# Tuning a minibinder against a DUF3558 domain-containing protein from Propionibacteriales

Target sequence: MPRRFTPAQRCVLTVAALLALTGCSADQPEPAPSTIGTQAEVCAARVDTVKADAVIDQPVADLHQLNTFTADSRAGECALVAADGGALLSVAVVHDAKGTKLSAELELLSTQENYSGTDTSGVTGEGITTTALVAIDAAYYVRVMGLGGTSDEQRSSALALAEDVAARTKPIK

Starting binder: SEERSRILDNIVKSMEPLMRALVKVPPKTPLNFLKKDMKDPENKALARKMYDRAKELAAEEAEAQAQ

Structure prediction before any mutation:
Amino acid sequence: MPRRFTPAQRCVLTVAALLALTGCSADQPEPAPSTIGTQAEVCAARVDTVKADAVIDQPVADLHQLNTFTADSRAGECALVAADGGALLSVAVVHDAKGTKLSAELELLSTQENYSGTDTSGVTGEGITTTALVAIDAAYYVRVMGLGGTSDEQRSSALALAEDVAARTKPIK
Amino acid sequence: SEERSRILDNIVKSMEPLMRALVKVPPKTPLNFLKKDMKDPENKALARKMYDRAKELAAEEAEAQAQ
Repeated sequence: MPRRFTPAQRCVLTVAALLALTGCSADQPEPAPSTIGTQAEVCAARVDTVKADAVIDQPVADLHQLNTFTADSRAGECALVAADGGALLSVAVVHDAKGTKLSAELELLSTQENYSGTDTSGVTGEGITTTALVAIDAAYYVRVMGLGGTSDEQRSSALALAEDVAARTKPIK
Repeated sequence: SEERSRILDNIVKSMEPLMRALVKVPPKTPLNFLKKDMKDPENKALARKMYDRAKELAAEEAEAQAQ
């Protein structure tokens, strides 16, 4: 039973937030608050914020958990947003039960100009995007996606962050 | 060109997991990173493709939640 918002109200708020990406509605700020609470602590246990800063080349200011990480779960997703909204970083651990999602995502990334990778990891970046994927095992992988530009340093940092998340996740059953 | 358009399509496709996550749980801080680069025609084209795809994903999510 939802406590604050109906499903329809949450979808409307989501559309308004994404529409602001184009600048067509620059004078309409997002009216509804996100549900950020102690989730920042769970996110910080999996994501090194110093490495996160390096991926987007500026300090993260707002931690936001998109899917629940817990101390006992592998899968989850956190978003990290710069204070002025000028950069975004997503860190996810994806459950890939059939072992086909990572290879498909790596193949897609491999079409991009700055791609460097193996069968189980890859990093690329073009324009405002930097993305890294790193396998944890046969059933899980890390996805780091940054919207804060791309440079050799940012791509290297994205891979390092993804490897660190994988290392922190691997002991969890 | 057609090649550039395919490159932009692949970038948007690679971002689809993030866009789906943001549709479900929007951040508190308004995102403005595409506004900063709107003078560059290539970034404008990317922003348009991202916007079009985000609308599709939001509509999908709204329909799913209306069940």

All structures and binding effects described here are computed predictions, and none has been measured.

## The first helix and its neighbours

The first design is P17E+K28H. Binder Pro17, in helix 1, rests against target Arg143, while binder Lys28, in helix 2, has no regular partner. Predicted affinity falls sharply, and the starting design remains the baseline. No reliable binding mode emerges. Losing the compact proline ring may be responsible, but the substitutions are not tested separately.

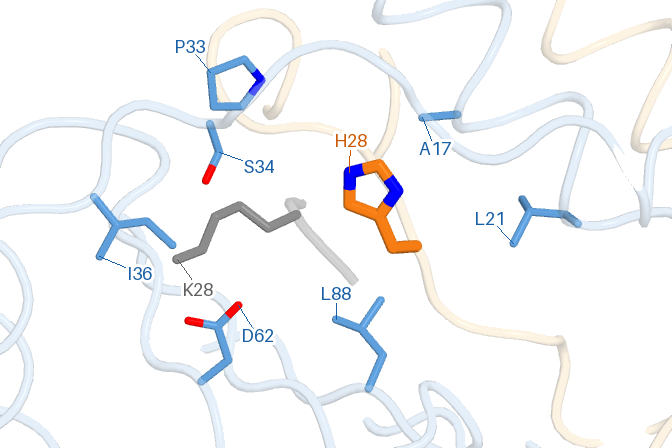
K28H on the earlier pose, with the old side chain gray, the new one orange and target residues, including Asp62 and Leu88, blue. Each close-up shows one of several predicted models, with close polar atoms joined by dashes; the discussion ignores those that don't recur across predictions.

I11V shortens a helix 1 side chain that touches target Gln112 and Glu126. It is predicted to boost binding and becomes the baseline. Val11 keeps both partners and adds target Thr129, suggesting that the smaller branched residue settles in more comfortably.

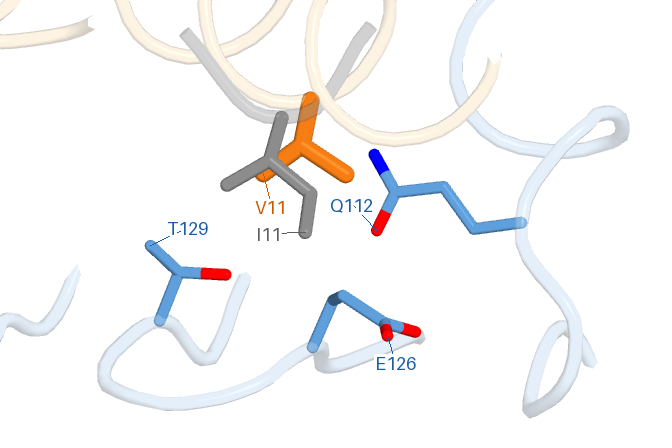
I11V beside target Gln112, Glu126 and Thr129.

V11S+K35A replaces that valine along with binder Lys35, which grazes target Leu21 and Thr22. The pair comes out far behind in the prediction, with no convincing placement. Serine may be too small to fill the valine's space, though removing the lysine could also matter.

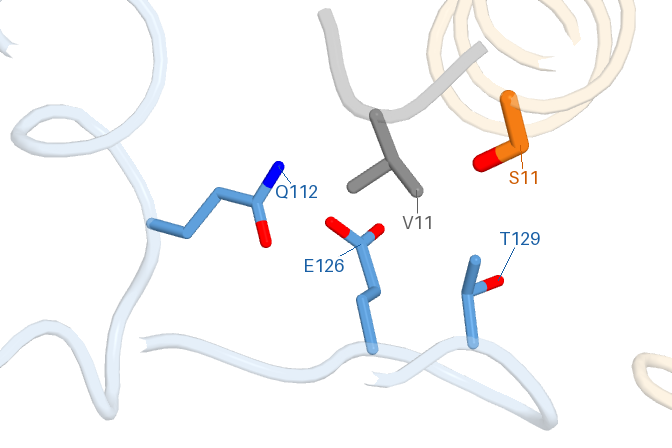
V11S with target Gln112, Glu126 and Thr129.

V11T swaps one methyl of the same valine for a hydroxyl. Predicted affinity holds about level, so Val11 stays. The binder shifts, but Thr11 still meets target Gln112, Glu126 and Thr129. A small branched shape seems to count for more here than strict hydrophobicity.

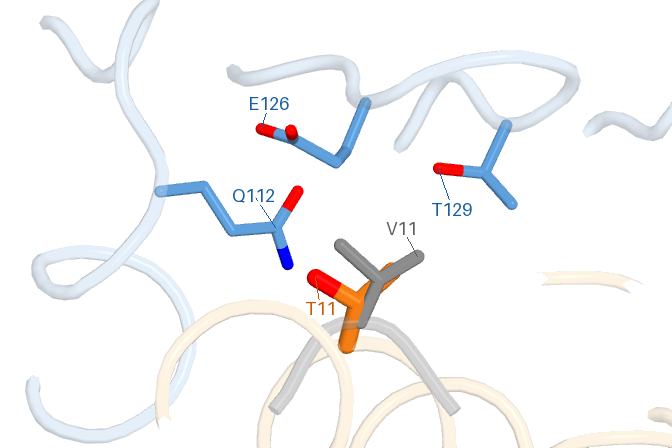
V11T against target Gln112, Glu126 and Thr129.

## Helix 3 and the target's strands

L46F enlarges a helix 3 residue that only brushes the target from Glu126 to Thr129. This is predicted to diminish binding greatly. Phe46 makes fuller contact with target Ile128 and Thr129, but the binder moves, perhaps because the ring wedges it out of position.

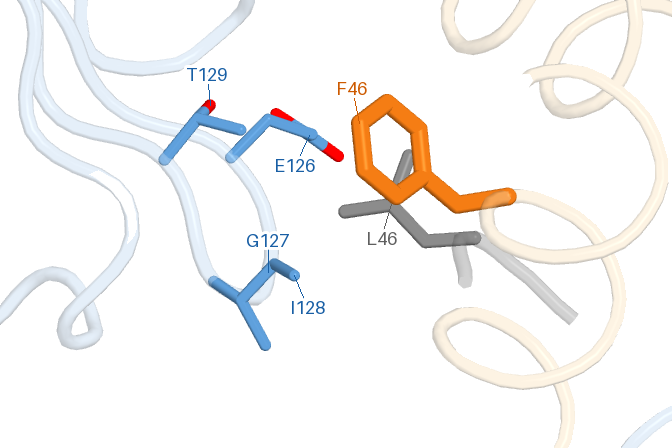
L46F alongside target Glu126, Gly127, Ile128 and Thr129.

One turn along, M50E replaces the methionine lying against target Leu147. Predicted affinity falls steeply, and the complex cannot be modelled with confidence. A carboxylate probably pays heavily for shedding water beside a leucine.

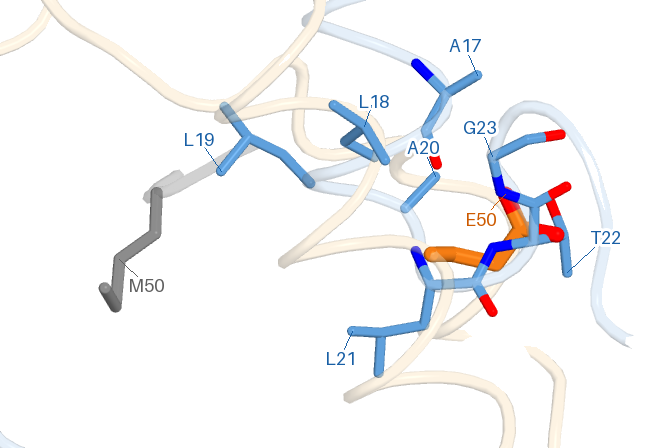
M50E on the earlier pose, with target residues Ala17 through Gly23.

## The start of helix 2

K28E reverses the charge of binder Lys28, which has no lasting contact with the target. The prediction is essentially unchanged, and the baseline stands. Glu28 finds no partner either, which may explain the indifference, although the binder shifts and trades some contacts elsewhere.

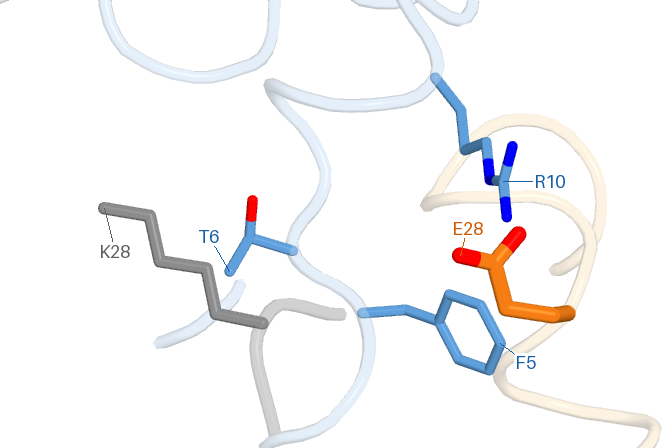
K28E with the old binder laid onto the new pose, showing target Phe5, Thr6 and Arg10.

Next door, T29H replaces a threonine touching target Val81. The design draws level in the prediction and is not kept. In a shifted pose, His29 merely skims target Ala82 and Gly85, so the Val81 contact appears dispensable.

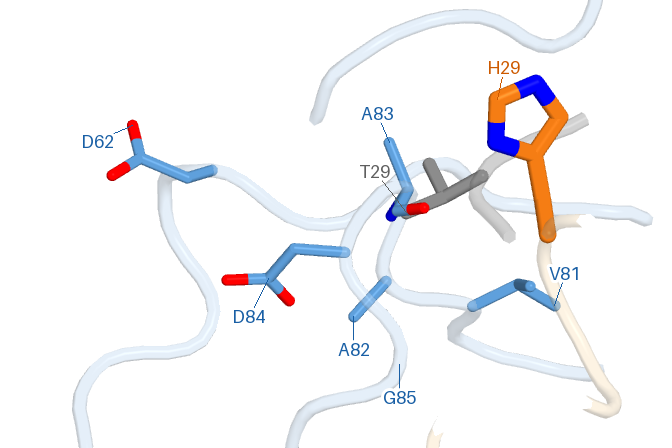
T29H near target Val81, Ala82 and Gly85.

## Around target Glu126 and Leu147

I7M+D37S alters binder Ile7, which lacks a steady partner, and binder Asp37, which touches target Ile128. Predicted affinity rises, and both substitutions enter the baseline. The binder repositions, with Met7 reaching target Glu126 and Ser37 still against Ile128. Methionine's reach could help, as could removing a charge beside isoleucine, but the credit cannot be divided.

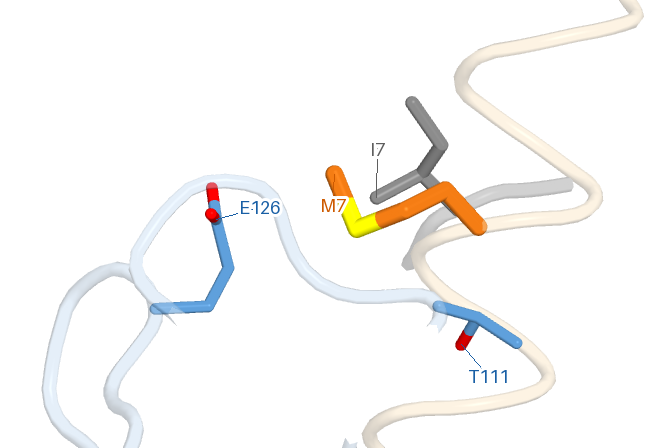
I7M with target Thr111 and Glu126.

In L8R+M50N, the outgoing leucine touches target Glu126, and the methionine now spans target Ile128, Thr129 and Leu147. The design comes out far behind in the prediction and has no dependable pose. Like M50E, this suggests that position 50 needs a nonpolar side chain, although Arg8 may share the blame.

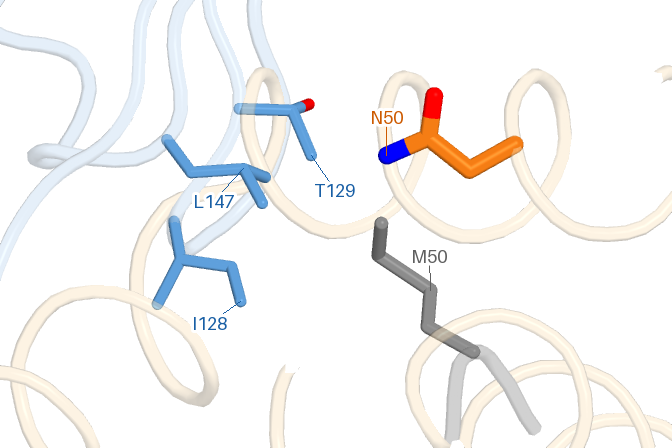
M50N on the earlier pose, with target Ile128, Thr129 and Leu147.

M7R+F33L changes the methionine on target Glu126 and a helix 2 phenylalanine nestled among target Gly86, Ala87, Leu88 and Leu147. Predicted binding hardly moves, and neither is kept. Arg7 forms a salt bridge with Glu126 while binder Arg4 loses its own, plausibly an even trade. Leu33 retains the ring's partners except Leu88.

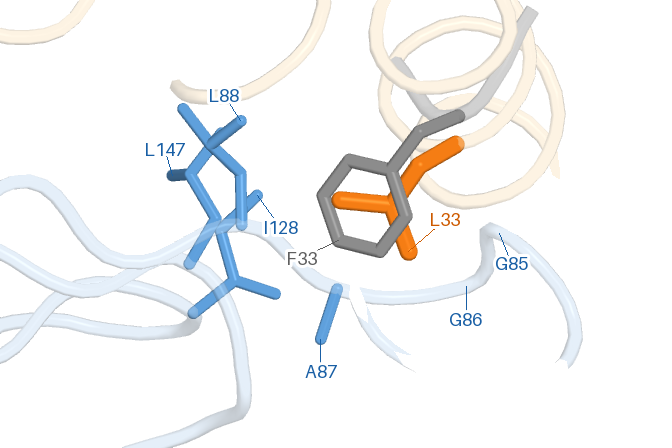
F33L among target Gly86, Ala87, Leu88 and Leu147.

P17R+F33V replaces the same phenylalanine together with binder Pro17, now against target Arg143 and Met145. The combination is predicted to diminish binding severely, leaving the binder's position uncertain. Arg17 may repel Arg143, and valine may be too short to fill the space that phenylalanine or leucine occupies.

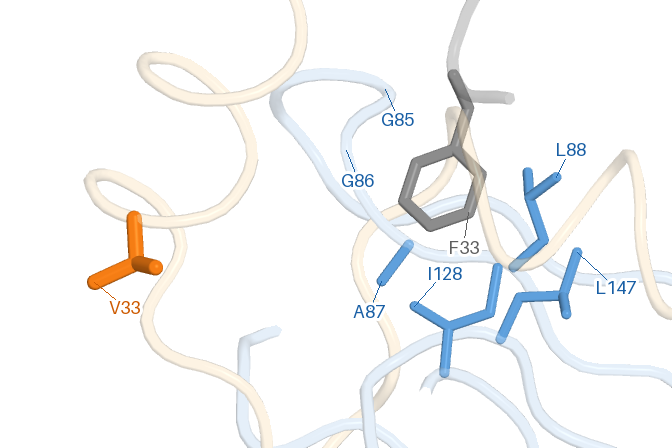
F33V on the earlier pose, with target Gly86, Ala87, Leu88 and Leu147.

## The target's Gly85 loop and Leu88 strand

T29Y puts an aromatic ring where the binder's threonine now meets target Gly85. Predicted affinity stays much the same, and Thr29 remains. Tyr29 touches the same glycine, so its extra bulk apparently finds nothing useful to cover.

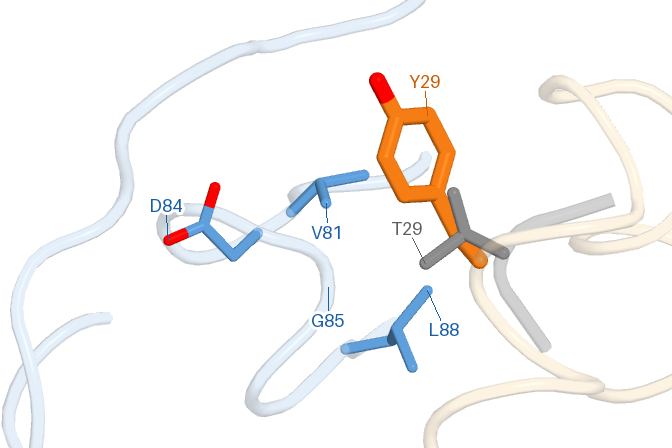
T29Y near target Val81, Asp84, Gly85 and Leu88.

Late in helix 1, L22M exchanges a leucine that leans on target Leu88. This design comes out ahead in the prediction and becomes the baseline. Met22 keeps that contact, while binder Leu18 also reaches Leu88, and binder Val25 and Phe33 gain target His64 and Gly85, respectively. The flexible, unbranched chain may let its neighbours seat better.

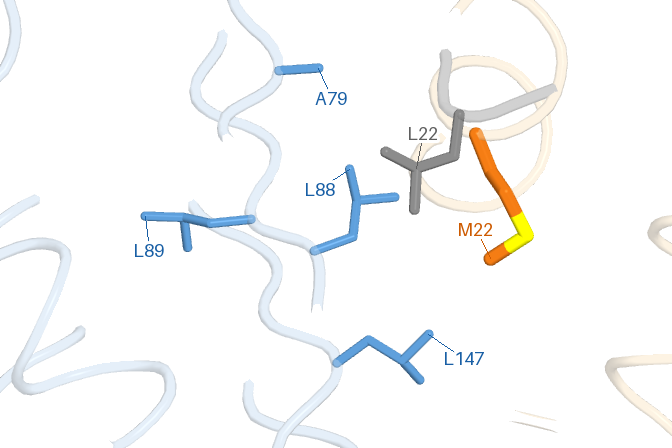
L22M with target Ala79, Leu88, Leu89 and Leu147.

L18F+P30L changes binder Leu18, which sits on target Leu88, Ser90, Met145 and Leu147, and binder Pro30, which just reaches target Gly86. Predicted affinity falls a long way. Phe18 keeps the same partners, but the binder is displaced and Leu30 meets target Leu19. The ring may be too bulky for a site that leucine already fills.

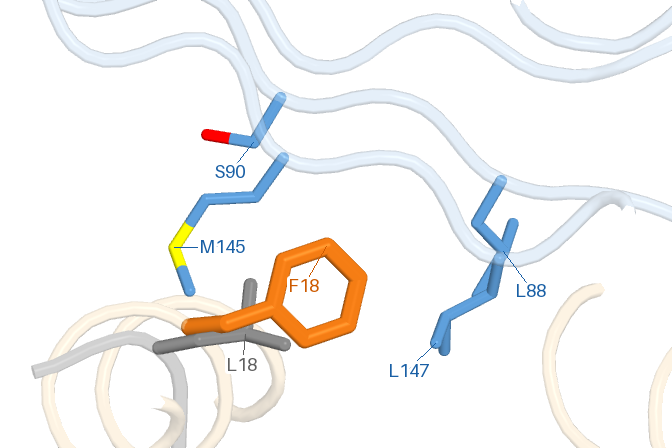
L18F with the old binder laid onto the new pose, showing target Leu88, Ser90, Met145 and Leu147.

P30L+K36R pairs the same proline substitution with a change at binder Lys36, which has no consistent partner. Together they are predicted to boost binding, and both are carried forward. Leu30 lies against target Leu88, and Arg36 hydrogen-bonds to the backbone of target Asp84 and Gly85, a natural role for a guanidinium group. Either could supply the gain. Since Leu30 is accommodated here, Phe18 looks the likelier culprit in the preceding design.

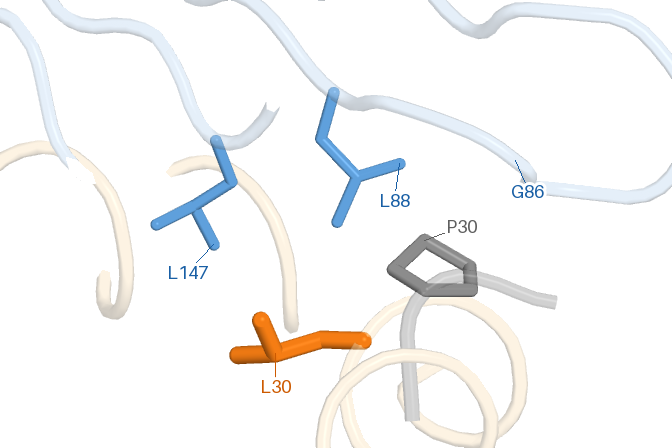
P30L beside target Gly86, Leu88 and Leu147.

## The contact faces of helices 1 and 3

S14F+K24V replaces binder Ser14, which touches target Leu108 and hydrogen-bonds to target Gln112, and binder Lys24, which grazes target Leu66. Predicted affinity falls drastically, and no trustworthy arrangement is found. Phenylalanine cannot make the serine's side-chain hydrogen bond and probably crowds the site, though Val24 is not cleared.

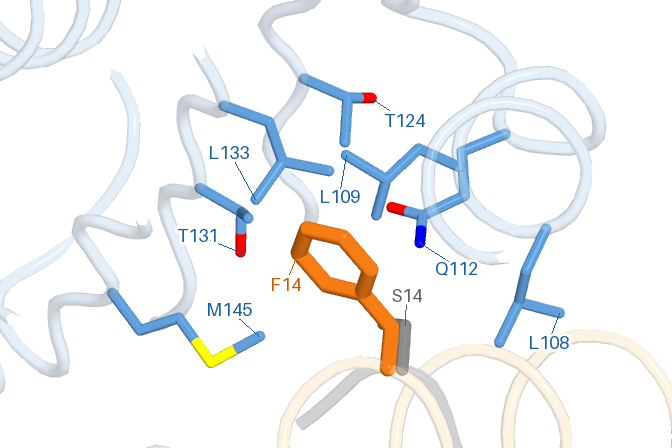
S14F on the earlier pose, with target residues including Leu108, Leu109 and Gln112.

L46N puts an amide in place of the helix 3 leucine now touching target Glu126. It comes out far behind in the prediction, without a well-defined complex. That contact alone hardly explains so large a loss; the leucine may also help hold the binder's helices together.

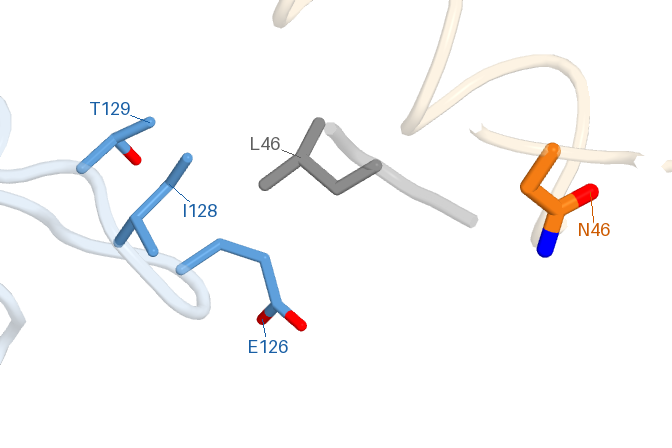
L46N on the earlier pose, with target Glu126, Ile128 and Thr129.

L18V+V25L shortens binder Leu18, now against target Met145, Gly146 and Leu147, and lengthens the binder's loop valine on target His64. The pair is predicted to diminish binding strongly. Val18 touches target Ser90, Met145 and Leu147, and Leu25 keeps His64. However, binder Pro17 loses Met145, and binder Met22 loses target Ala79 and Leu89, so either size change may unsettle the surrounding packing.

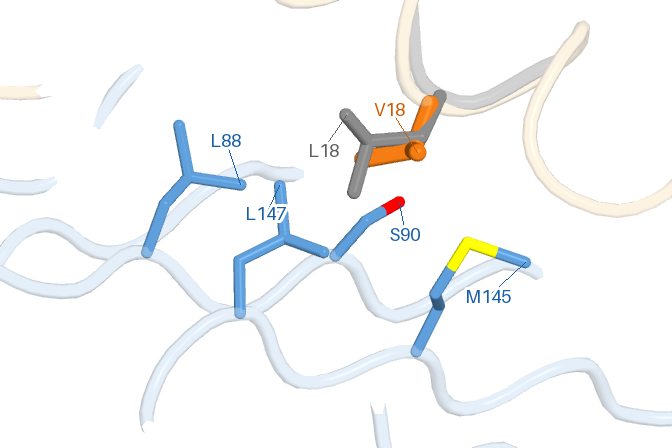
L18V with the old binder laid onto the new pose, showing target Leu88, Ser90, Met145 and Leu147.

## The whole interface

The best design carries I7M+I11V+L22M+P30L+K36R+D37S. Its interface is confidently modelled, and it comes out far ahead of the start in the prediction.

Final binder: SEERSRMLDNVVKSMEPLMRAMVKVPPKTLLNFLKRSMKDPENKALARKMYDRAKELAAEEAEAQAQ

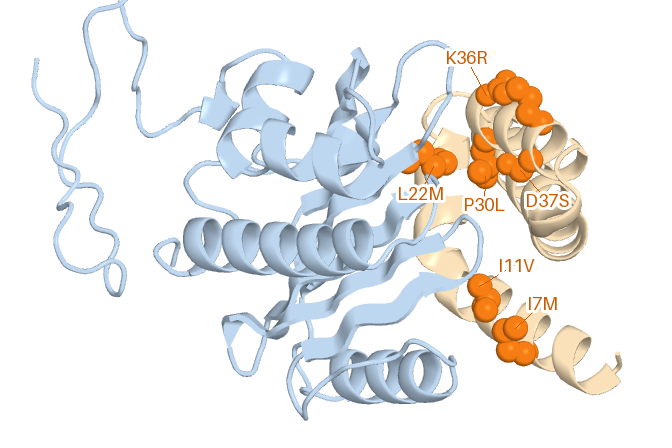
The final complex, with the target pale blue, the binder pale orange and side chains that differ from the start as orange spheres.

The predictions favor a closely fitted nonpolar surface over target Leu88, Met145 and Leu147, supplied by binder Met15, Pro17, Leu18, Met22, Leu30, Phe33 and Met50. Near target Gln112 and Glu126, they prefer a small branched residue at binder position 11 and leucine at 46, with Met7 alongside. Polar contacts complete the modelled site: binder Arg4 pairs with target Glu126, binder Ser14 with target Gln112, and binder Arg36 with the backbone of target Asp84 and Gly85.

Binder positions 28 and 29 tolerate some variation. The predictions argue against glutamate at 50 and against phenylalanine or asparagine at 46. Less certainly, because the evidence comes from paired substitutions, they also disfavor bulk at 14, charge at 17, resizing Leu18, asparagine at 50, and shrinking to serine at 11 or valine at 33.